The starting design is a 63-residue minibinder whose second helix lies along helices of its target, an RNA polymerase sigma-70 factor from Chitinophagaceae.

Target, possibly one domain of the protein: MSTLSIYEQQELFKKIAAGDIAAFRQLFDLYRLRLFAAALKITKSGYAAEEIVQEIFTALWESRSNLENVENPPAYIFTVAYNKTFRFLKKTAGDNARLQALMKRAEDRDNHTEEWIDVRESQQILEFAIRQLPTKRQLIYRLSREEGLSYEQIAERLHLSKLTVKKQMALALQNLRSIVSKHSPLIALFLF

Starting design: MTEREKILAEIEETAKKIRKNKKDIKKDFKKNGSLSDESIEKLRQVVKGIFGIDYLEMKLEQL

Predicted complex (target, then binder):
Amino acid sequence: MSTLSIYEQQELFKKIAAGDIAAFRQLFDLYRLRLFAAALKITKSGYAAEEIVQEIFTALWESRSNLENVENPPAYIFTVAYNKTFRFLKKTAGDNARLQALMKRAEDRDNHTEEWIDVRESQQILEFAIRQLPTKRQLIYRLSREEGLSYEQIAERLHLSKLTVKKQMALALQNLRSIVSKHSPLIALFLF
Amino acid sequence: MTEREKILAEIEETAKKIRKNKKDIKKDFKKNGSLSDESIEKLRQVVKGIFGIDYLEMKLEQL
Repeated sequence: MSTLSIYEQQELFKKIAAGDIAAFRQLFDLYRLRLFAAALKITKSGYAAEEIVQEIFTALWESRSNLENVENPPAYIFTVAYNKTFRFLKKTAGDNARLQALMKRAEDRDNHTEEWIDVRESQQILEFAIRQLPTKRQLIYRLSREEGLSYEQIAERLHLSKLTVKKQMALALQNLRSIVSKHSPLIALFLF
Repeated sequence: MTEREKILAEIEETAKKIRKNKKDIKKDFKKNGSLSDESIEKLRQVVKGIFGIDYLEMKLEQL
């Protein structure tokens, strides 16, 4: 199991502040799984956790000049992480009607898995969302994401234009975000 | 106390605070049907605590 010392991480931060993309990728690889797991515990949504991790690293890169003289790189990163995660949740919680609906549904469950992140739960939420797509859109999504076909290959197989396939994929992704957001486990924070 | 023992104690104290704040948030929401500003601050402390434990666990790995 490989870790970097505080000094090694300070040197990595200095390189990133100078615009070193390889150093930034090394930082991403060092932290991504740990940050994803924490965000997943909090949001109970793989989609939300991926989005939060992306926002964390985008913020680190955009403000990279601040990294040059950071004495405690891990503490700095976890501070950015909790701030981004909290802002994500606060934005979702600001919709009081949606929050009340989520809280009412959660009261109907007896679940004591608050300390355990379940990758199975993330997969179940995604599969649930995929099944909500219109039949044609779902098929196009699965051919692309699960079977790895290009949009051109999908268009040929389904007798559609490549433009139509591209449009259906864009709509599928938009639908999945909407469905996952509606069923986001915001209420899971009350089960921690 | 050793450094390991100090970190483990801080993890336990942080976990205790997380559990208390989660309980208070649930009670507030159950009573009022919404999250008060106080409960939103407690939510912030819960999120901070979860990432704080991850940081402390990383420190333990370096010992």

In helix 2, binder V47, F51, Y55 and M58 meet a largely nonpolar surface that includes target I42, P74, F78 and Y82, while binder E61 forms a salt bridge with target R34. From helix 1, binder I25 and K26 reach target F190. None of these binders has been made or assayed, so all structures and outcomes are predictions.

## Step 1: F51L

Binder F51 sits among target A38, I42, F78, A81, Y82 and T85. What happens with leucine there?

Result: The variant is far inferior to the starting design by the score. It cannot be placed reliably on the target, perhaps because leucine fills too little of this pocket.

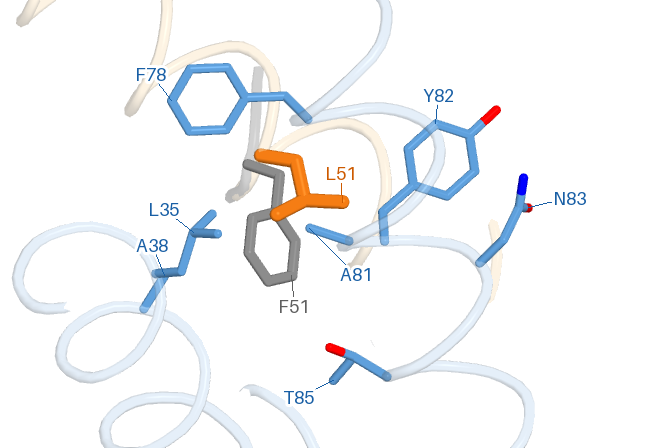
F51L near target F78, Y82 and T85, with the old side chain gray, the new one orange and target residues blue. Throughout, dashed lines are the polar contacts of just the one model drawn; the discussion ignores those that don't recur across predictions.

## Step 2: M58H

Binder M58 rests against target Y31, R34, P74 and F78. How does histidine compare?

Result: By the score, it is far inferior. No dependable pose emerges; a rigid, polar ring probably suits this mostly nonpolar patch poorly.

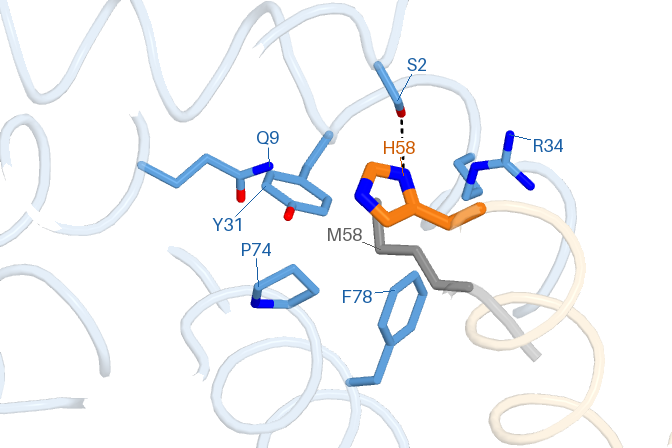
M58H beside target Y31, R34, P74 and F78.

## Step 3: M58D

What if the same methionine, next to target R34, becomes aspartate?

Result: This too scores as far inferior, and the starting design stays. Its placement is uncertain, but burying a charge likely costs more than the nearby arginine could repay.

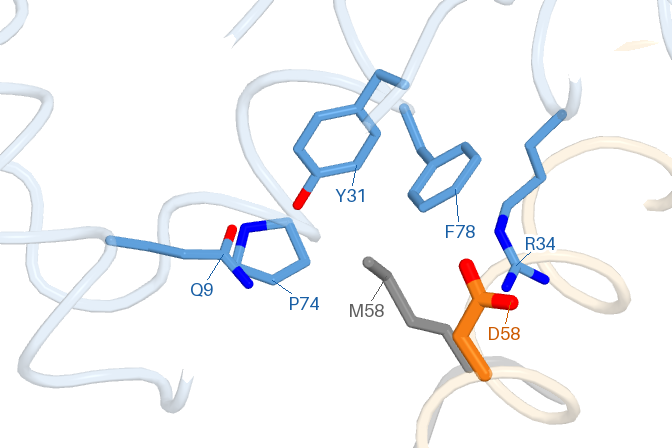
M58D with target Y31, R34, P74 and F78.

## Step 4: D54E

Binder D54, in helix 2, touches only target F78. What does a longer acidic side chain do?

Result: D54E is superior by the score and becomes the best design so far. E54 lies against target R34, A38 and F78 and forms salt bridges with target R34 and K41. The extra methylene probably brings the charge within reach of both, outweighing the contacts lost between binder F51 and target F78 and between binder M58 and target R34.

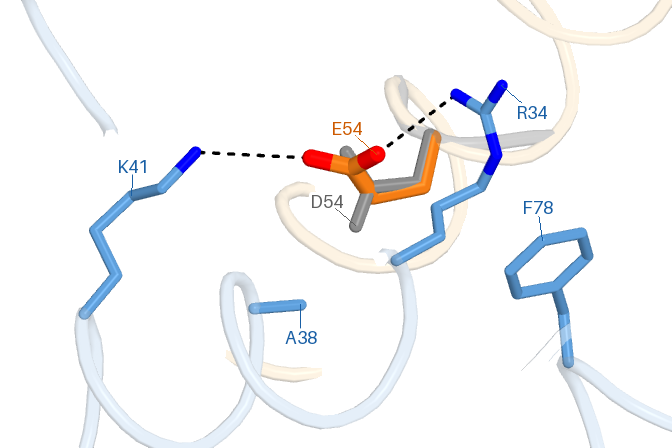
D54E among target R34, A38, K41 and F78.

## Step 5: F29A

Binder F29, in helix 1, has no consistent contact with the target. What follows from trimming it to alanine?

Result: The score is about level with the best design so far, and F29 stays. The binder shifts, and alanine likewise finds no steady partner, suggesting that the ring adds little at this stage.

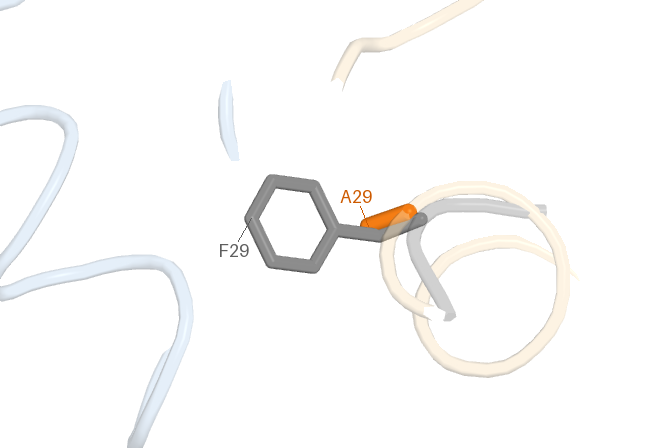
F29A, with no target residue near enough to draw.

## Step 6: I40N

Binder I40, early in helix 2, leans on target F86. How does polar asparagine fare?

Result: It is neither superior nor inferior by the score and is not kept. N40 only grazes target F86 and K90. Elsewhere, binder F29 meets target L99 and binder F51 regains target F78, which may compensate.

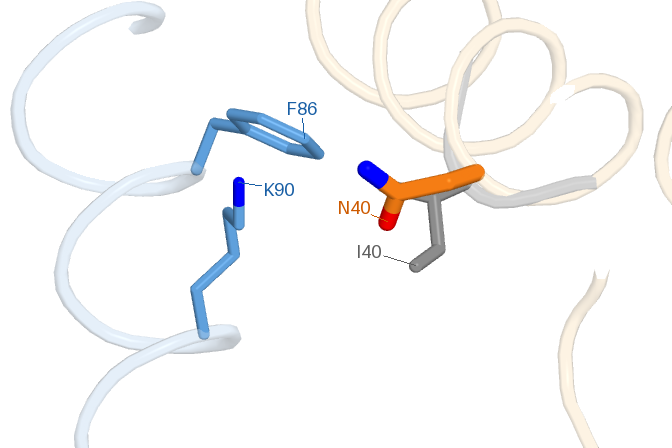
I40N near target F86 and K90.

## Step 7: Y55R

Binder Y55 hydrogen-bonds to target N72 and lies against target P74, A75 and F78. What does arginine do here?

Result: The score marks it as far inferior, and its pose is unresolved. A flexible, charged side chain probably cannot replace the ring's broad packing surface.

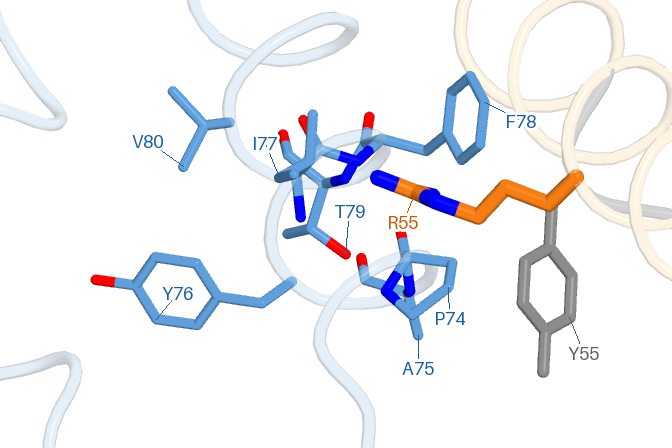
Y55R alongside target P74, A75 and F78.

## Step 8: I40M

Binder I40 still contacts target F86. What if it becomes methionine?

Result: The mutation is superior by the score and is carried forward with D54E. M40 keeps target F86 and adds target K90. A longer, unbranched side chain plausibly reaches the hydrocarbon part of that lysine, which asparagine only brushes.

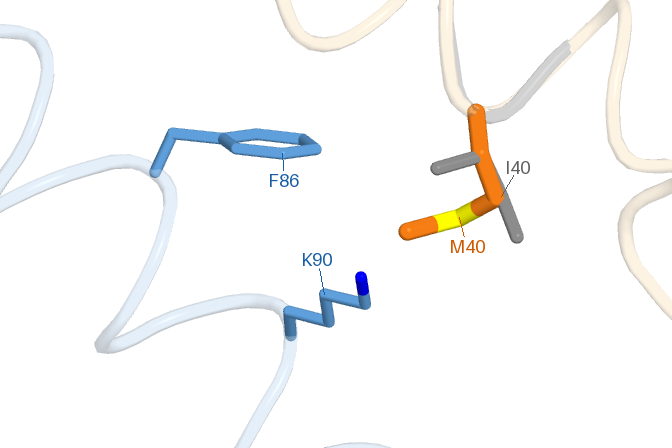
I40M near target F86 and K90.

## Step 9: I25V

Binder I25, in helix 1, touches target F190. How does valine, one carbon smaller, compare?

Result: I25V proves superior by the score and joins the best design so far. V25 still touches target F190, but other contacts move. Binder M40 gains target L186 and binder V46 gains target L189, while binder M40 and L43 leave target F86, and L43 also leaves target L89. The smaller residue may let the binder settle toward the target's nonpolar C-terminal helix.

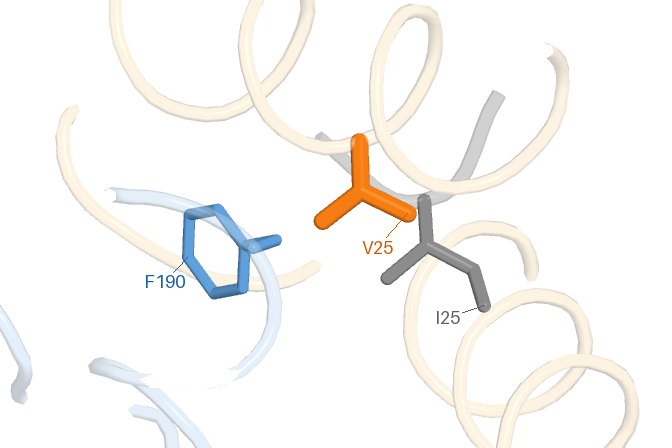
I25V beside target F190.

## Step 10: F51L

Binder F51 now contacts target L35, A38, I42, F78, A81, Y82 and T85. How does leucine fare in this setting?

Result: It is far inferior by the score to the best design so far. L51 retains target I42, F78, A81 and Y82 but loses L35, A38 and T85, which supports the idea of an underfilled pocket.

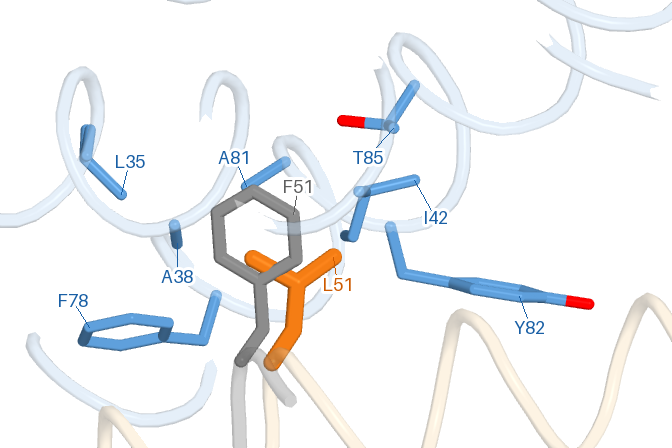
F51L among target L35, A38, I42, F78, A81, Y82 and T85.

## Step 11: K48P

Binder K48 lies against target Y82 from the middle of helix 2. What is the effect of proline?

Result: By the score, the variant is far inferior, and it has no reliable pose. Proline lacks the backbone hydrogen that a helix needs, so it probably distorts the main binding helix.

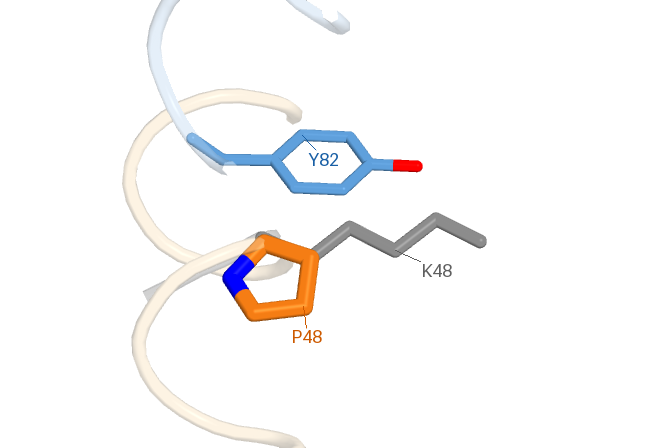
K48P next to target Y82.

## Step 12: Q62N

Binder Q62, near the chain's end, just brushes target T3 and L4. What does a shorter amide change?

Result: The score is essentially unchanged, and Q62 stays. N62 makes the same faint contacts, although binder M58 loses target F78. This edge position seems to contribute little.

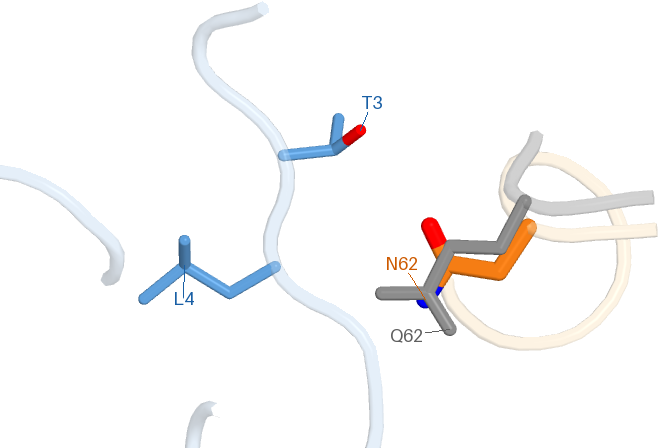
Q62N near target T3 and L4.

## Step 13: I50F

Binder I50, in helix 2, rests on target I42. What happens with a bulkier phenylalanine?

Result: The two designs score about evenly, so I50 remains. F50 still contacts only target I42, which binder V47 now also meets. The ring apparently finds little extra surface to cover.

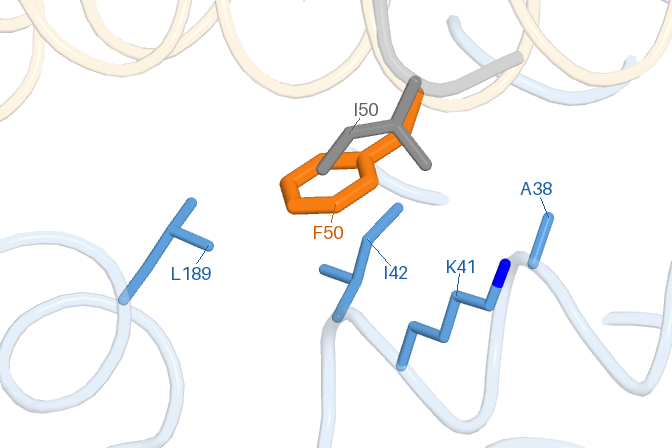
I50F with target A38, K41, I42 and L189.

## Step 14: F51N

What if binder F51, in its pocket between target A38, I42, F78 and Y82, becomes asparagine?

Result: Asparagine is far inferior by the score and yields no trustworthy placement. Being small and polar, it likely both leaves a cavity and buries an unpaired amide.

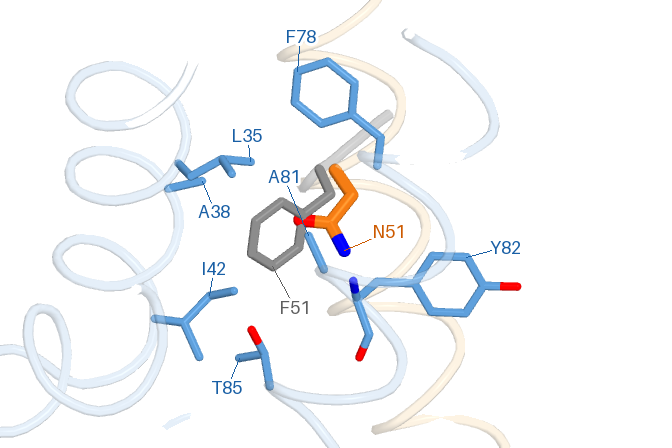
F51N among target A38, I42, F78 and Y82.

## Step 15: M58L

Binder M58 touches target Y31, R34, P74 and F78 in the best design so far. How does leucine compare?

Result: It roughly ties by the score and is not adopted. L58 loses target F78 but holds the other contacts. Set beside histidine and aspartate, this suggests that nonpolar character matters more here than exact shape.

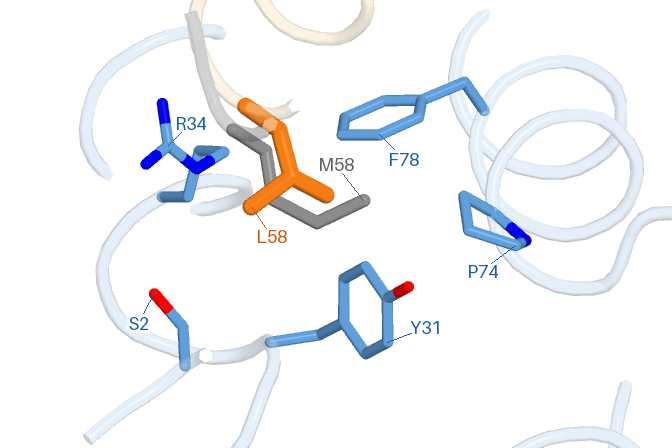
M58L beside target Y31, R34, P74 and F78.

## Step 16: F51Y

Target A38, I42, A81 and T85 help enclose binder F51. What does adding a hydroxyl to its ring do?

Result: Tyrosine comes out far inferior by the score, with its pose in doubt. The pocket probably offers the hydroxyl neither room nor a hydrogen-bond partner.

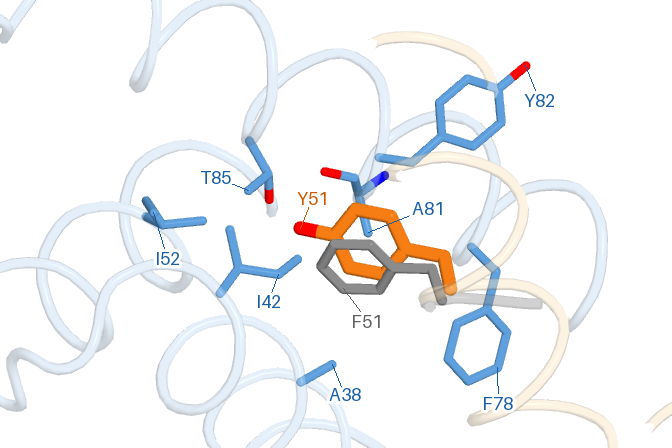
F51Y among target A38, I42, I52, A81 and T85.

## Step 17: Y55V

Binder Y55 now rests on target P74 and F78. How does valine fare in its place?

Result: The mutation is far inferior by the score. V55 reaches only target F78, and the binder shifts. Binder V25 and F29 leave target F190, and F29 also leaves target S122. Binder K26 meets target M103 and A106, while binder K22 approaches the like-charged target K44. As with arginine, the likely problem is the loss of a broad ring that steadies the pose.

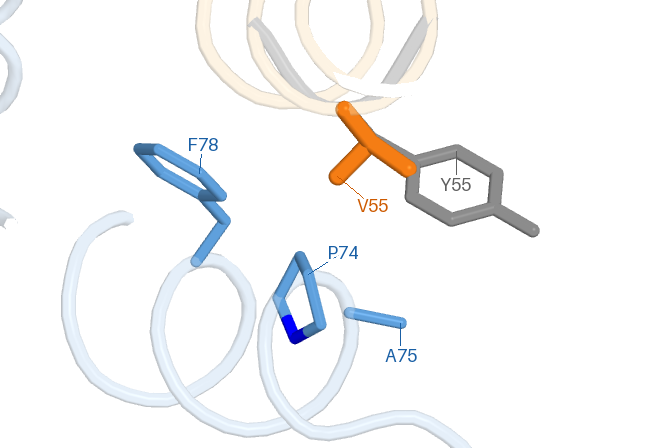
Y55V alongside target P74, A75 and F78.

## Step 18: E54D

Binder E54 contacts target R34, A38 and F78, with salt bridges to target R34 and K41. What does returning to aspartate do?

Result: The score rates it far inferior, so E54 stays. D54 retains only the salt bridge to target K41. Since the charge is the same, reach is the likely difference.

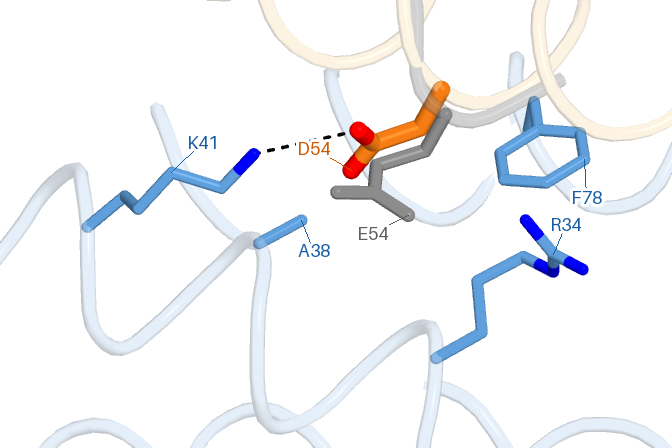
E54D among target R34, A38, K41 and F78.

## What this target wants

The best design overall carries I25V/I40M/D54E. It is far superior to the starting design by the score, and its interface is predicted with confidence.

Final design: MTEREKILAEIEETAKKIRKNKKDVKKDFKKNGSLSDESMEKLRQVVKGIFGIEYLEMKLEQL

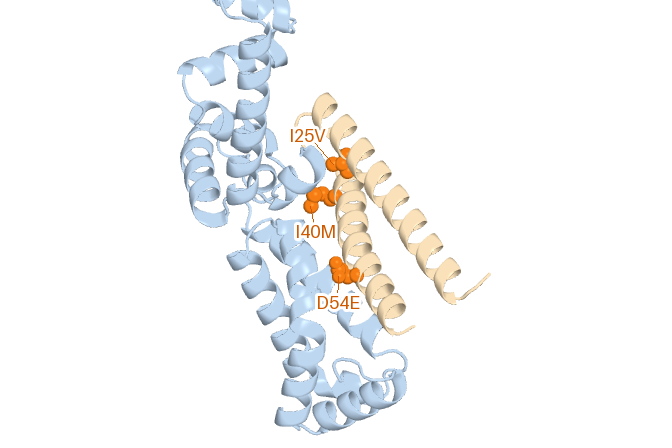
The final complex, with the target pale blue, the binder pale orange and the I25V/I40M/D54E side chains as orange spheres.

The predictions favor an unbroken helix 2 with phenylalanine at binder position 51, filling the pocket around target A38, I42, F78 and Y82. Further along, they favor tyrosine at 55 against target P74 and F78, and a nonpolar methionine or leucine at 58. Glutamate at 54 has the length to pair with target R34 and K41, while binder E61 also pairs with R34.

A second nonpolar patch, around target L186, L189 and F190, receives binder V25, F29, M40, L43 and V46. Here the predictions prefer valine at 25 and methionine at 40 to isoleucine. Binder positions 50 and 62 tolerate the mutations tried, without gain; so does 29, although it is mutated only before it joins this patch.

For predicted binding, the changes to avoid are a smaller or more polar residue at binder position 51, loss of the ring at 55, histidine or aspartate at 58, a shorter acid at 54, and proline at 48.